The starting design was a 126-residue nanobody set against YoeB, a bacterial toxin, with its CDR2 on a helix of the target and its CDR3 alongside a neighbouring strand.

Target sequence: MRDVRFRPTGWEDYLYWQTTNKQLAKKINRLISEIQRDPFTGIGKPEPLKGDLSGYWSRRIDDEHRLVYRADDKQVVIIKARYHY

Starting nanobody: EVQLVESGGGVVQPGGSLRLSCAASGFTLSDYVMYWYRQAAGIERELIASIFPSGLTAYVKSVKGRFTISRDNSENTMYLQMNSLRAEDTGLYYCAKYAYLASEDVKFSPNLADYWGQGTLVTVSS

Predicted starting complex, target first:
Amino acid sequence: MRDVRFRPTGWEDYLYWQTTNKQLAKKINRLISEIQRDPFTGIGKPEPLKGDLSGYWSRRIDDEHRLVYRADDKQVVIIKARYHY
Amino acid sequence: EVQLVESGGGVVQPGGSLRLSCAASGFTLSDYVMYWYRQAAGIERELIASIFPSGLTAYVKSVKGRFTISRDNSENTMYLQMNSLRAEDTGLYYCAKYAYLASEDVKFSPNLADYWGQGTLVTVSS
């Protein structure tokens, strides 16, 4: 199972949701769990990003918000969990 | 030695106001995410407000618009201004410090406060 690590901006986004919206926080936790098992297929319409975010992937939290991450065999690194990229 | 000391609790009528203080020592308060929690009798501690080093604040729906979290960095003190108090706001109020500096990468864990104050009691009753 991959370790999960947050960059500072991703961690601020995560804590924001933990305070403000428990249902959305639960969705994010489910997405993270799915990413740990299989980073590139599964729930939330995973898609690779382009341009300045090449190498990153996104999954849909809701209409407004995306979870942005990269992953390898050992870890998942989350850089953003609020707004669009 | 890290210490957090809450004060400002008391008895107030519905619709009233209180200002809670959390004096911090042993660390620079503005380098960490800081929290206010409350605990009503028989219920688990509930996170109600957060303030980030950036100045971003966040509130649960039940207090948003009525409570304001703030800090005074020169006094190393955090505050919770509580307005329009209701009976359901009765409880023991704690300030808490997040374990890690906000500027560092964080290995995933649930919201982790590593230090807590002893709490200050707020009673809202007629």
């Amino acid at each position: 199972m991959r370790d999960v690590r947050f960059r500072p901006t991703g961690w601020e986004d995560y804590l924001y949701w933990q305070t403000t919206n428990k249902q959305l926080a639960k969705k994010i936790n489910r997405l993270i769990s799915e990413i740990q098992r299989d980073p590139f297929t599964g729930i939330g319409k995973p898609e690779p990003l382009k341009g300045d975010l090449s190498g990153y992937w996104s999954r849909r939290i809701d209409d407004e918000h995306r979870l942005v991450y990269r992953a390898d065999d050992k870890q998942v690194v989350i850089i953003k969990a609020r707004y669009h990229y | 030695e890290v210490q957090l000391v809450e004060s400002g609790g008391g008895v107030v009528q519905p619709g009233g106001s209180l200002r809670l203080s959390c004096a911090a020592s042993g660390f620079t308060l503005s380098d960490y995410v800081m929290y206010w929690y409350r605990q009503a009798a028989g219920i688990e501690r509930e996170l109600i407000a957060s303030i980030f080093p950036s100045g971003l604040t966040a509130y649960v729906k039940s207090v948003k618009g009525r409570f304001t979290i703030s800090r005074d960095n020169s006094e190393n003190t955090m505050y919770l201004q509580m307005n329009s108090l209701r009976a359901e706001d009765t409880g023991l109020y704690y300030c808490a410090k997040y374990a890690y500096l906000a500027s560092e990468d964080v290995k995933f864990s649930p919201n982790l406060a590593d230090y807590w104050g002893q709490g200050t009691l707020v009673t809202v009753s007629s």

All structures and effects on binding described here came from prediction, and none was measured in a laboratory. Residues are numbered sequentially along each chain, without an antibody numbering scheme.

In CDR3, V106 and F108 made backbone hydrogen bonds with target F6 and V4, while D105 formed salt bridges with target R5 and R7. The F108 ring lay among target V4, F6, W11 and Y14, and binder Y98 hydrogen-bonded to W11. Along the helix, binder V33 and F52 covered target L15, L47 and A58 met target T19, and S50 and S54 hydrogen-bonded to target T19 and E12, respectively. Each round applied one or more swaps to the template, meaning the best design up to that point.

## Round 1: S103G and P110L

With the CDR3 swaps S103G and P110L, the design ranked higher and became the template. Position 103 only grazed target P8, before and after, while L110 brushed target Y14 and N29 where proline had made no lasting contact. Elsewhere, binder Y98 reached target L15, and S54 lost its hydrogen bond to target E12. Both swaps may have let the loop settle more freely, but their contributions could not be separated here.

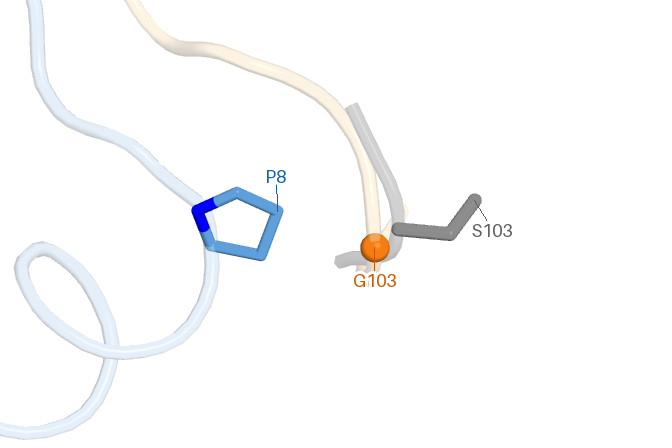
S103G beside target P8, with the old side chain in gray, the new residue in orange and the target in blue. These views use one predicted model apiece and draw its polar contacts as dashes; a bond that most other predictions lack is treated as absent in the text.

## Round 2: Y98Q

Y98Q, at the base of CDR3, improved the modelled interface and was carried forward. Tyrosine had leaned on target W11 and L15 and hydrogen-bonded to W11, whereas glutamine only skimmed W11. Binder L47 gained contact with target Q18 and L112 with target L15, although F52 left target Y16 and F108 left W11. Removing the bulky ring perhaps let neighbouring residues sit better against the helix.

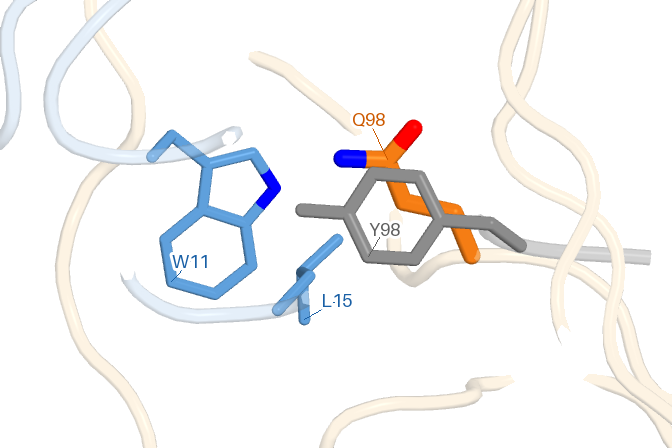
Y98Q with target W11 and L15.

## Round 3: A58S

The CDR2 swap A58S ranked far lower, so the template stayed. Alanine had rested against target Y16 and T19, and with serine the nanobody could no longer be placed reliably. A hydroxyl is costly to bury without a partner, which may explain why so small an addition mattered.

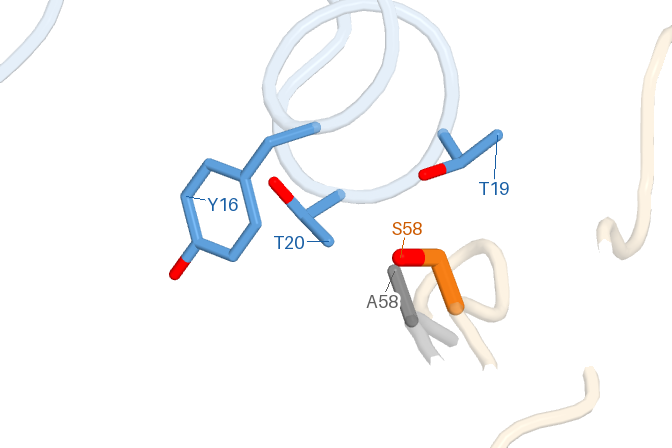
A58S with target Y16, T19 and T20.

## Round 4: V33T and Q98Y

Combining V33T in CDR1 with the reversion Q98Y had a strongly negative predicted effect, and neither was kept. Threonine still touched target L15, as valine had. Tyrosine recovered its hydrogen bond to target W11 and other earlier contacts returned, but binder L47 lost target Q18, and L112 lost both L15 and Q18. This agreed with round 2, though a polar threonine beside a leucine may have added its own cost.

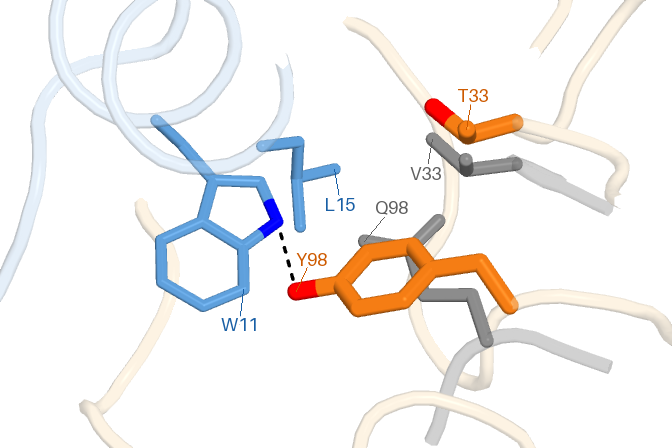
Q98Y and V33T with target W11 and L15.

## Round 5: F108I and L110T

The modelled interface deteriorated with F108I and L110T in CDR3, and the pair was dropped. Phenylalanine had spanned target V4, F6, Y14 and I32; isoleucine reached only F6 and lacked the backbone hydrogen bond to V4. T110 gave up just a faint contact with target N29, so the missing ring seemed the likelier cause, although it was not isolated.

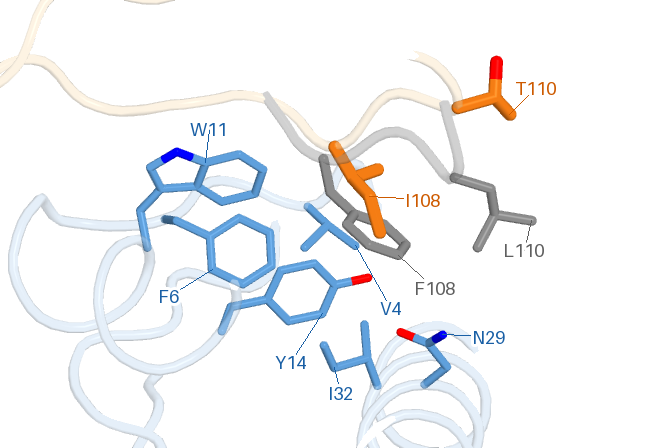
F108I and L110T with target V4, F6, W11, Y14, N29 and I32.

## Round 6: Y35M

Y35M, in CDR1, had a positive predicted effect and entered the template. Tyrosine had been in marginal contact with target L15, and methionine had no persistent contact with the target. Binder Q98, however, now settled against target W11 and L15. The benefit was probably indirect, with a slimmer, flexible side chain leaving room for the base of CDR3.

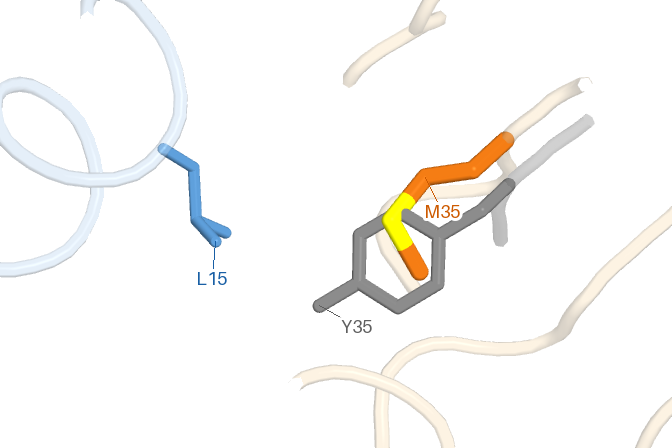
Y35M with target L15.

## Round 7: E104K

Reversing a CDR3 charge with E104K left the ranking about the same, and the template kept glutamate. Either side chain merely grazed target P8. Charge seemed to matter little here, even next door to the salt bridges of binder D105.

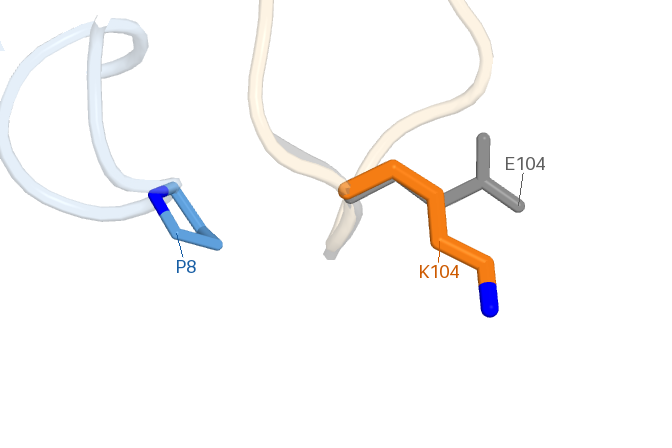
E104K with target P8.

## Round 8: F52R and V106L

With F52R in CDR2 and V106L in CDR3, the design ranked far lower and was set aside. F52 had lain over target E12 and L15, while V106 had touched target W11 and paired with the backbone of F6. The variant had no dependable placement, so its contacts could not be read. Arginine might have looked a natural partner for E12, but it could have been poor cover for L15, and leucine may have crowded W11. Either swap could have been responsible.

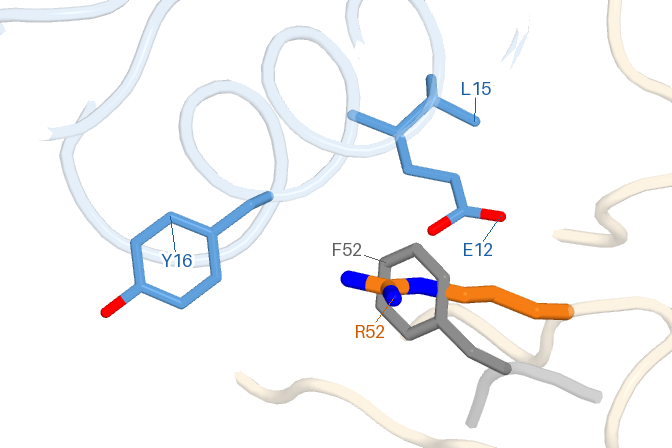
F52R with target E12, L15 and Y16.

## Round 9: Q98G and F108Y

The predicted effect of Q98G with F108Y was roughly neutral, leaving the template unchanged. Y108 preserved the contacts with target V4, F6, Y14 and I32, including the backbone bond, and added a hydrogen bond to target N29. Glycine gave up the glutamine's contacts with target W11 and L15, while binder Y100 moved onto W11. Both swaps may have been tolerated, or a gain may have offset a loss.

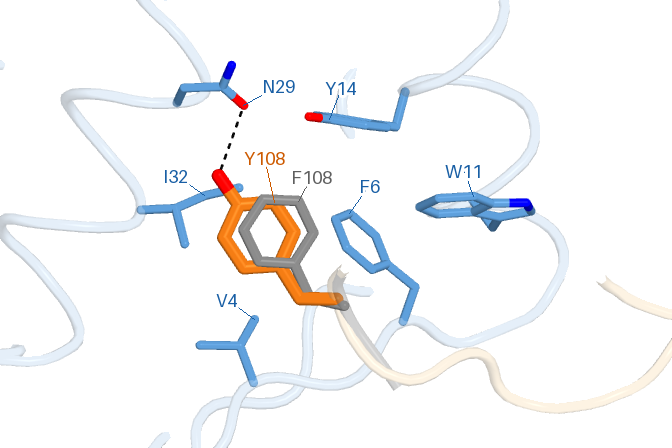
F108Y with target V4, F6, W11, Y14, N29 and I32.

## Round 10: Q98G and L110P

Paired with the reversion L110P, Q98G ranked about level with the template, which was retained. Binder Y100 again took up target W11 as position 98 withdrew. Proline lost the leucine's light touch on target Y14 and N29, and binder F108 traded target I32 for W11. Neither Q98 nor L110 appeared indispensable, perhaps because the surrounding loop could adjust.

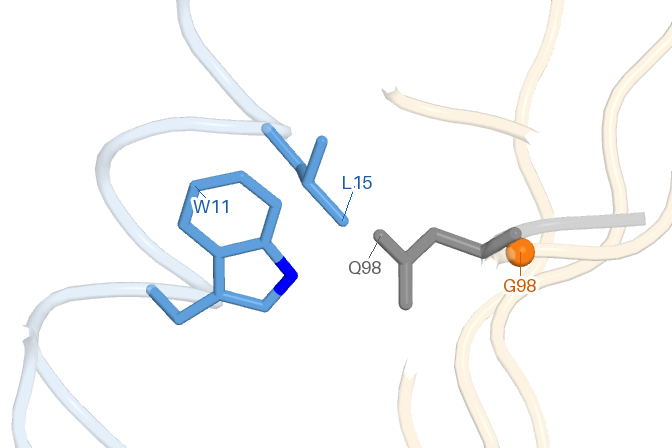
Q98G with target W11 and L15.

## Round 11: S50G and Y100N

After S50G in CDR2 and Y100N in CDR3, the modelled interface deteriorated sharply, and both were discarded. Glycine removed the serine's hydrogen bond and close fit to target T19, and asparagine lost the tyrosine's slight contact with target W11. The backbone bond from framework V60 to T19 also went, as did the contacts of Q98 with target L15 and F108 with target I32, although D105 gained target F6. Loosening around T19 was a plausible cause, but Y100N could have contributed.

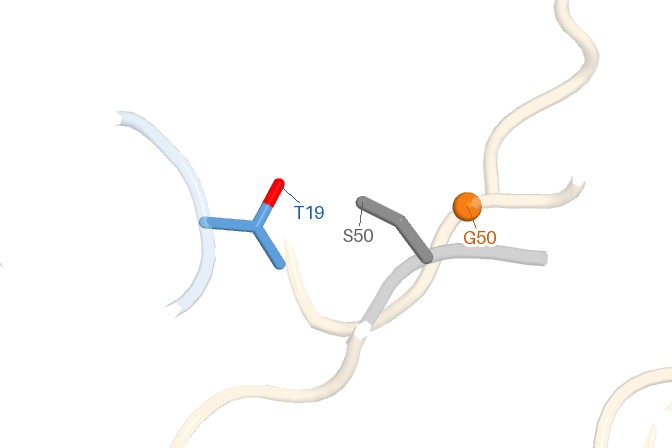
S50G with target T19.

## Round 12: Q98L

Q98L alone ranked far lower, so glutamine stayed. Leucine kept target L15 but lost W11. That loss hardly explained the size of the drop, since the glycine variants had lost both contacts and held level. Across tyrosine, leucine, glutamine and glycine, the simplest reading was that this site disfavored bulky, largely hydrophobic side chains.

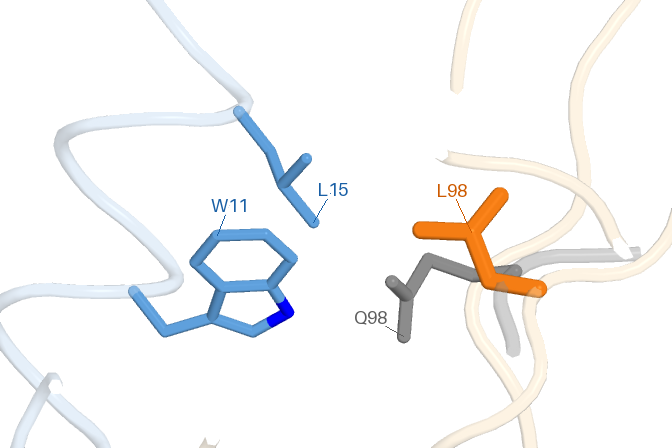
Q98L with target W11 and L15.

## Round 13: V106I

The predicted effect of V106I in CDR3 was negative, and valine was retained. Isoleucine made the same backbone hydrogen bond to target F6 and still lay against target W11, so the contacts did not explain the result. Space for an extra carbon may have been limited.

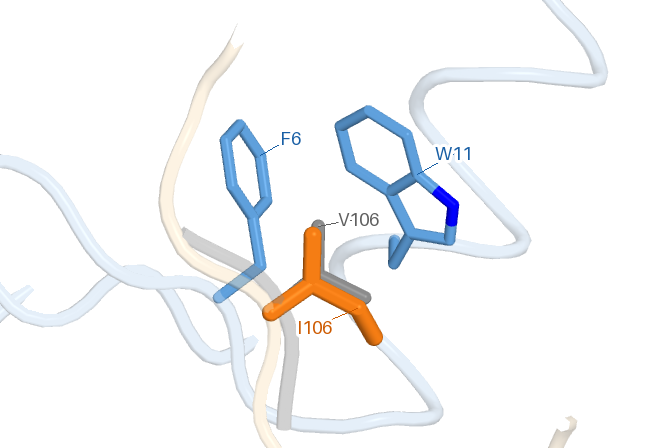
V106I with target F6 and W11.

## Round 14: F52Y

Adding a hydroxyl in CDR2 through F52Y gave a design that ranked lower and was not kept. Tyrosine hydrogen-bonded to the backbone of target E12 and Y16 and stayed against E12, but it left L15, and binder V60 lost its backbone bond to target T19. The new polar bonds apparently drew the ring away from a more useful hydrophobic contact.

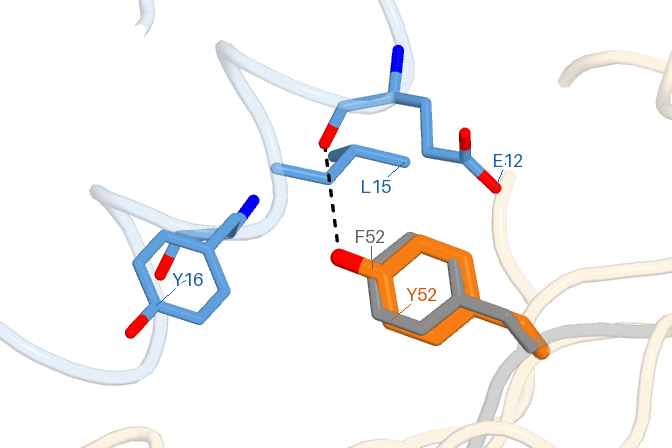
F52Y with target E12, L15 and Y16.

## Round 15: F52L and F108L

Together, F52L and F108L had a strongly negative predicted effect, and the template stood. The rings had covered separate patches, target E12 and L15 for F52 and target V4, F6, Y14 and I32 for F108. With leucines, no trustworthy arrangement of the complex emerged. The smaller side chains probably underfilled one or both patches.

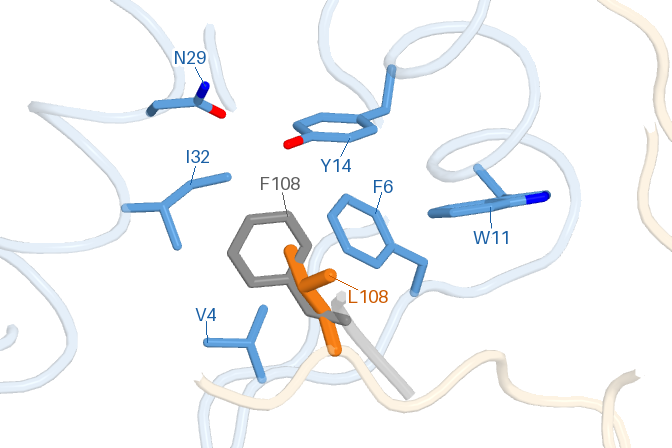
F108L with target V4, F6, W11, Y14, N29 and I32.

## Round 16: F108V

With F108V as the only swap, the modelled interface deteriorated greatly, so phenylalanine remained. Valine kept the backbone hydrogen bond to target V4 and the contact with F6, but its side chain fell short of V4, Y14 and I32. Backbone pairing thus seemed insufficient without a broad ring, consistent with tyrosine being the only replacement seen in a design that held level.

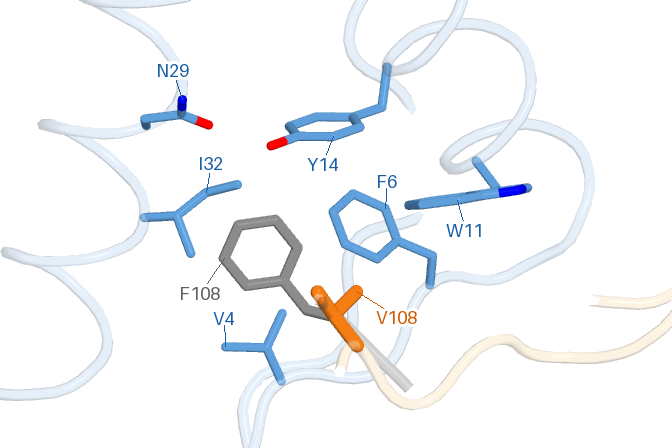
F108V with target V4, F6, W11, Y14, N29 and I32.

## Round 17: L112V

L112V, late in CDR3, ranked lower and was not adopted. Leucine had stretched across target W11, L15 and Q18, whereas valine missed Q18, and the backbone bond between binder V60 and target T19 disappeared. The longer side chain likely helped to seat that end of the helix.

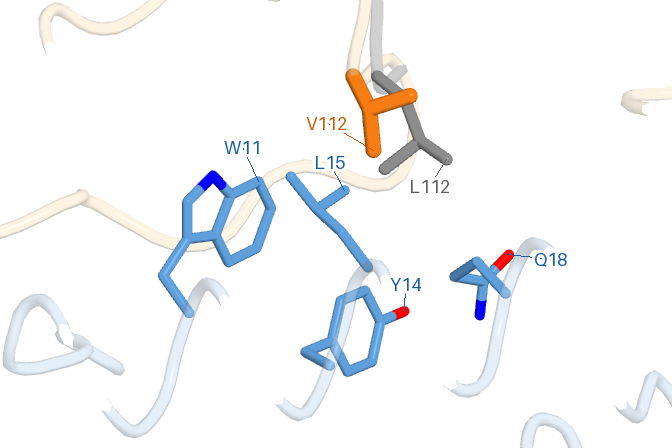
L112V with target W11, Y14, L15 and Q18.

## The final design and what the target favors

The best design was the template from round 6, carrying Y35M, Y98Q, S103G and P110L. It ranked far higher than the start, and its interface was predicted with confidence.

Final nanobody: EVQLVESGGGVVQPGGSLRLSCAASGFTLSDYVMMWYRQAAGIERELIASIFPSGLTAYVKSVKGRFTISRDNSENTMYLQMNSLRAEDTGLYYCAKQAYLAGEDVKFSLNLADYWGQGTLVTVSS

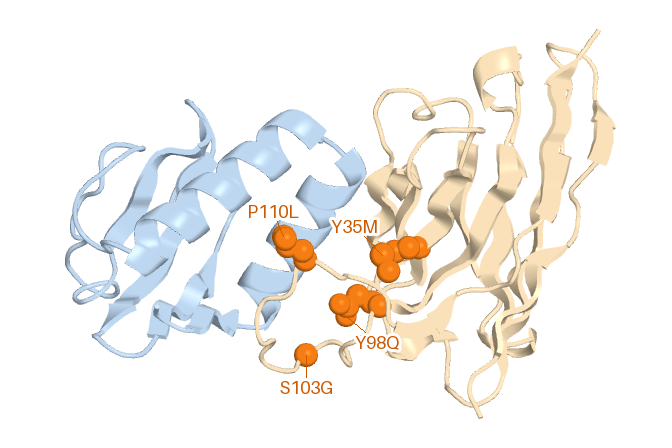
The whole final complex, with the target in pale blue, the binder in pale orange and the side chains that differ from the start as orange spheres.

Along the target strand, the predictions favored a CDR3 that paired its backbone with target V4 and F6 and laid an aromatic ring at 108 across target V4, F6, Y14 and I32. Valine was preferred to isoleucine at binder 106. Binder D105 supplied an acidic partner for target R5 and R7, though it was never varied.

Along the helix, they favored phenylalanine at binder 52 over target E12 and L15, a small nonpolar alanine at 58 against target Y16 and T19, and leucine at 112 reaching target Q18. The best design also held target T19 through the S50 hydroxyl and the V60 backbone, and kept V33 on target L15, although none of these was tested alone. Nearby, less bulk appeared helpful, with methionine preferred to tyrosine at 35 and glutamine to tyrosine or leucine at 98.

The predictions argued against aliphatic replacements for the ring at 108, added hydroxyls at 52 or 58, and a shorter side chain at 112, while a charge reversal at the peripheral position 104 made little difference. Extra hydrogen bonds were no guarantee of a higher rank, and the modelled interface seemed to depend more on side chains of suitable size and shape for the target's hydrophobic surface.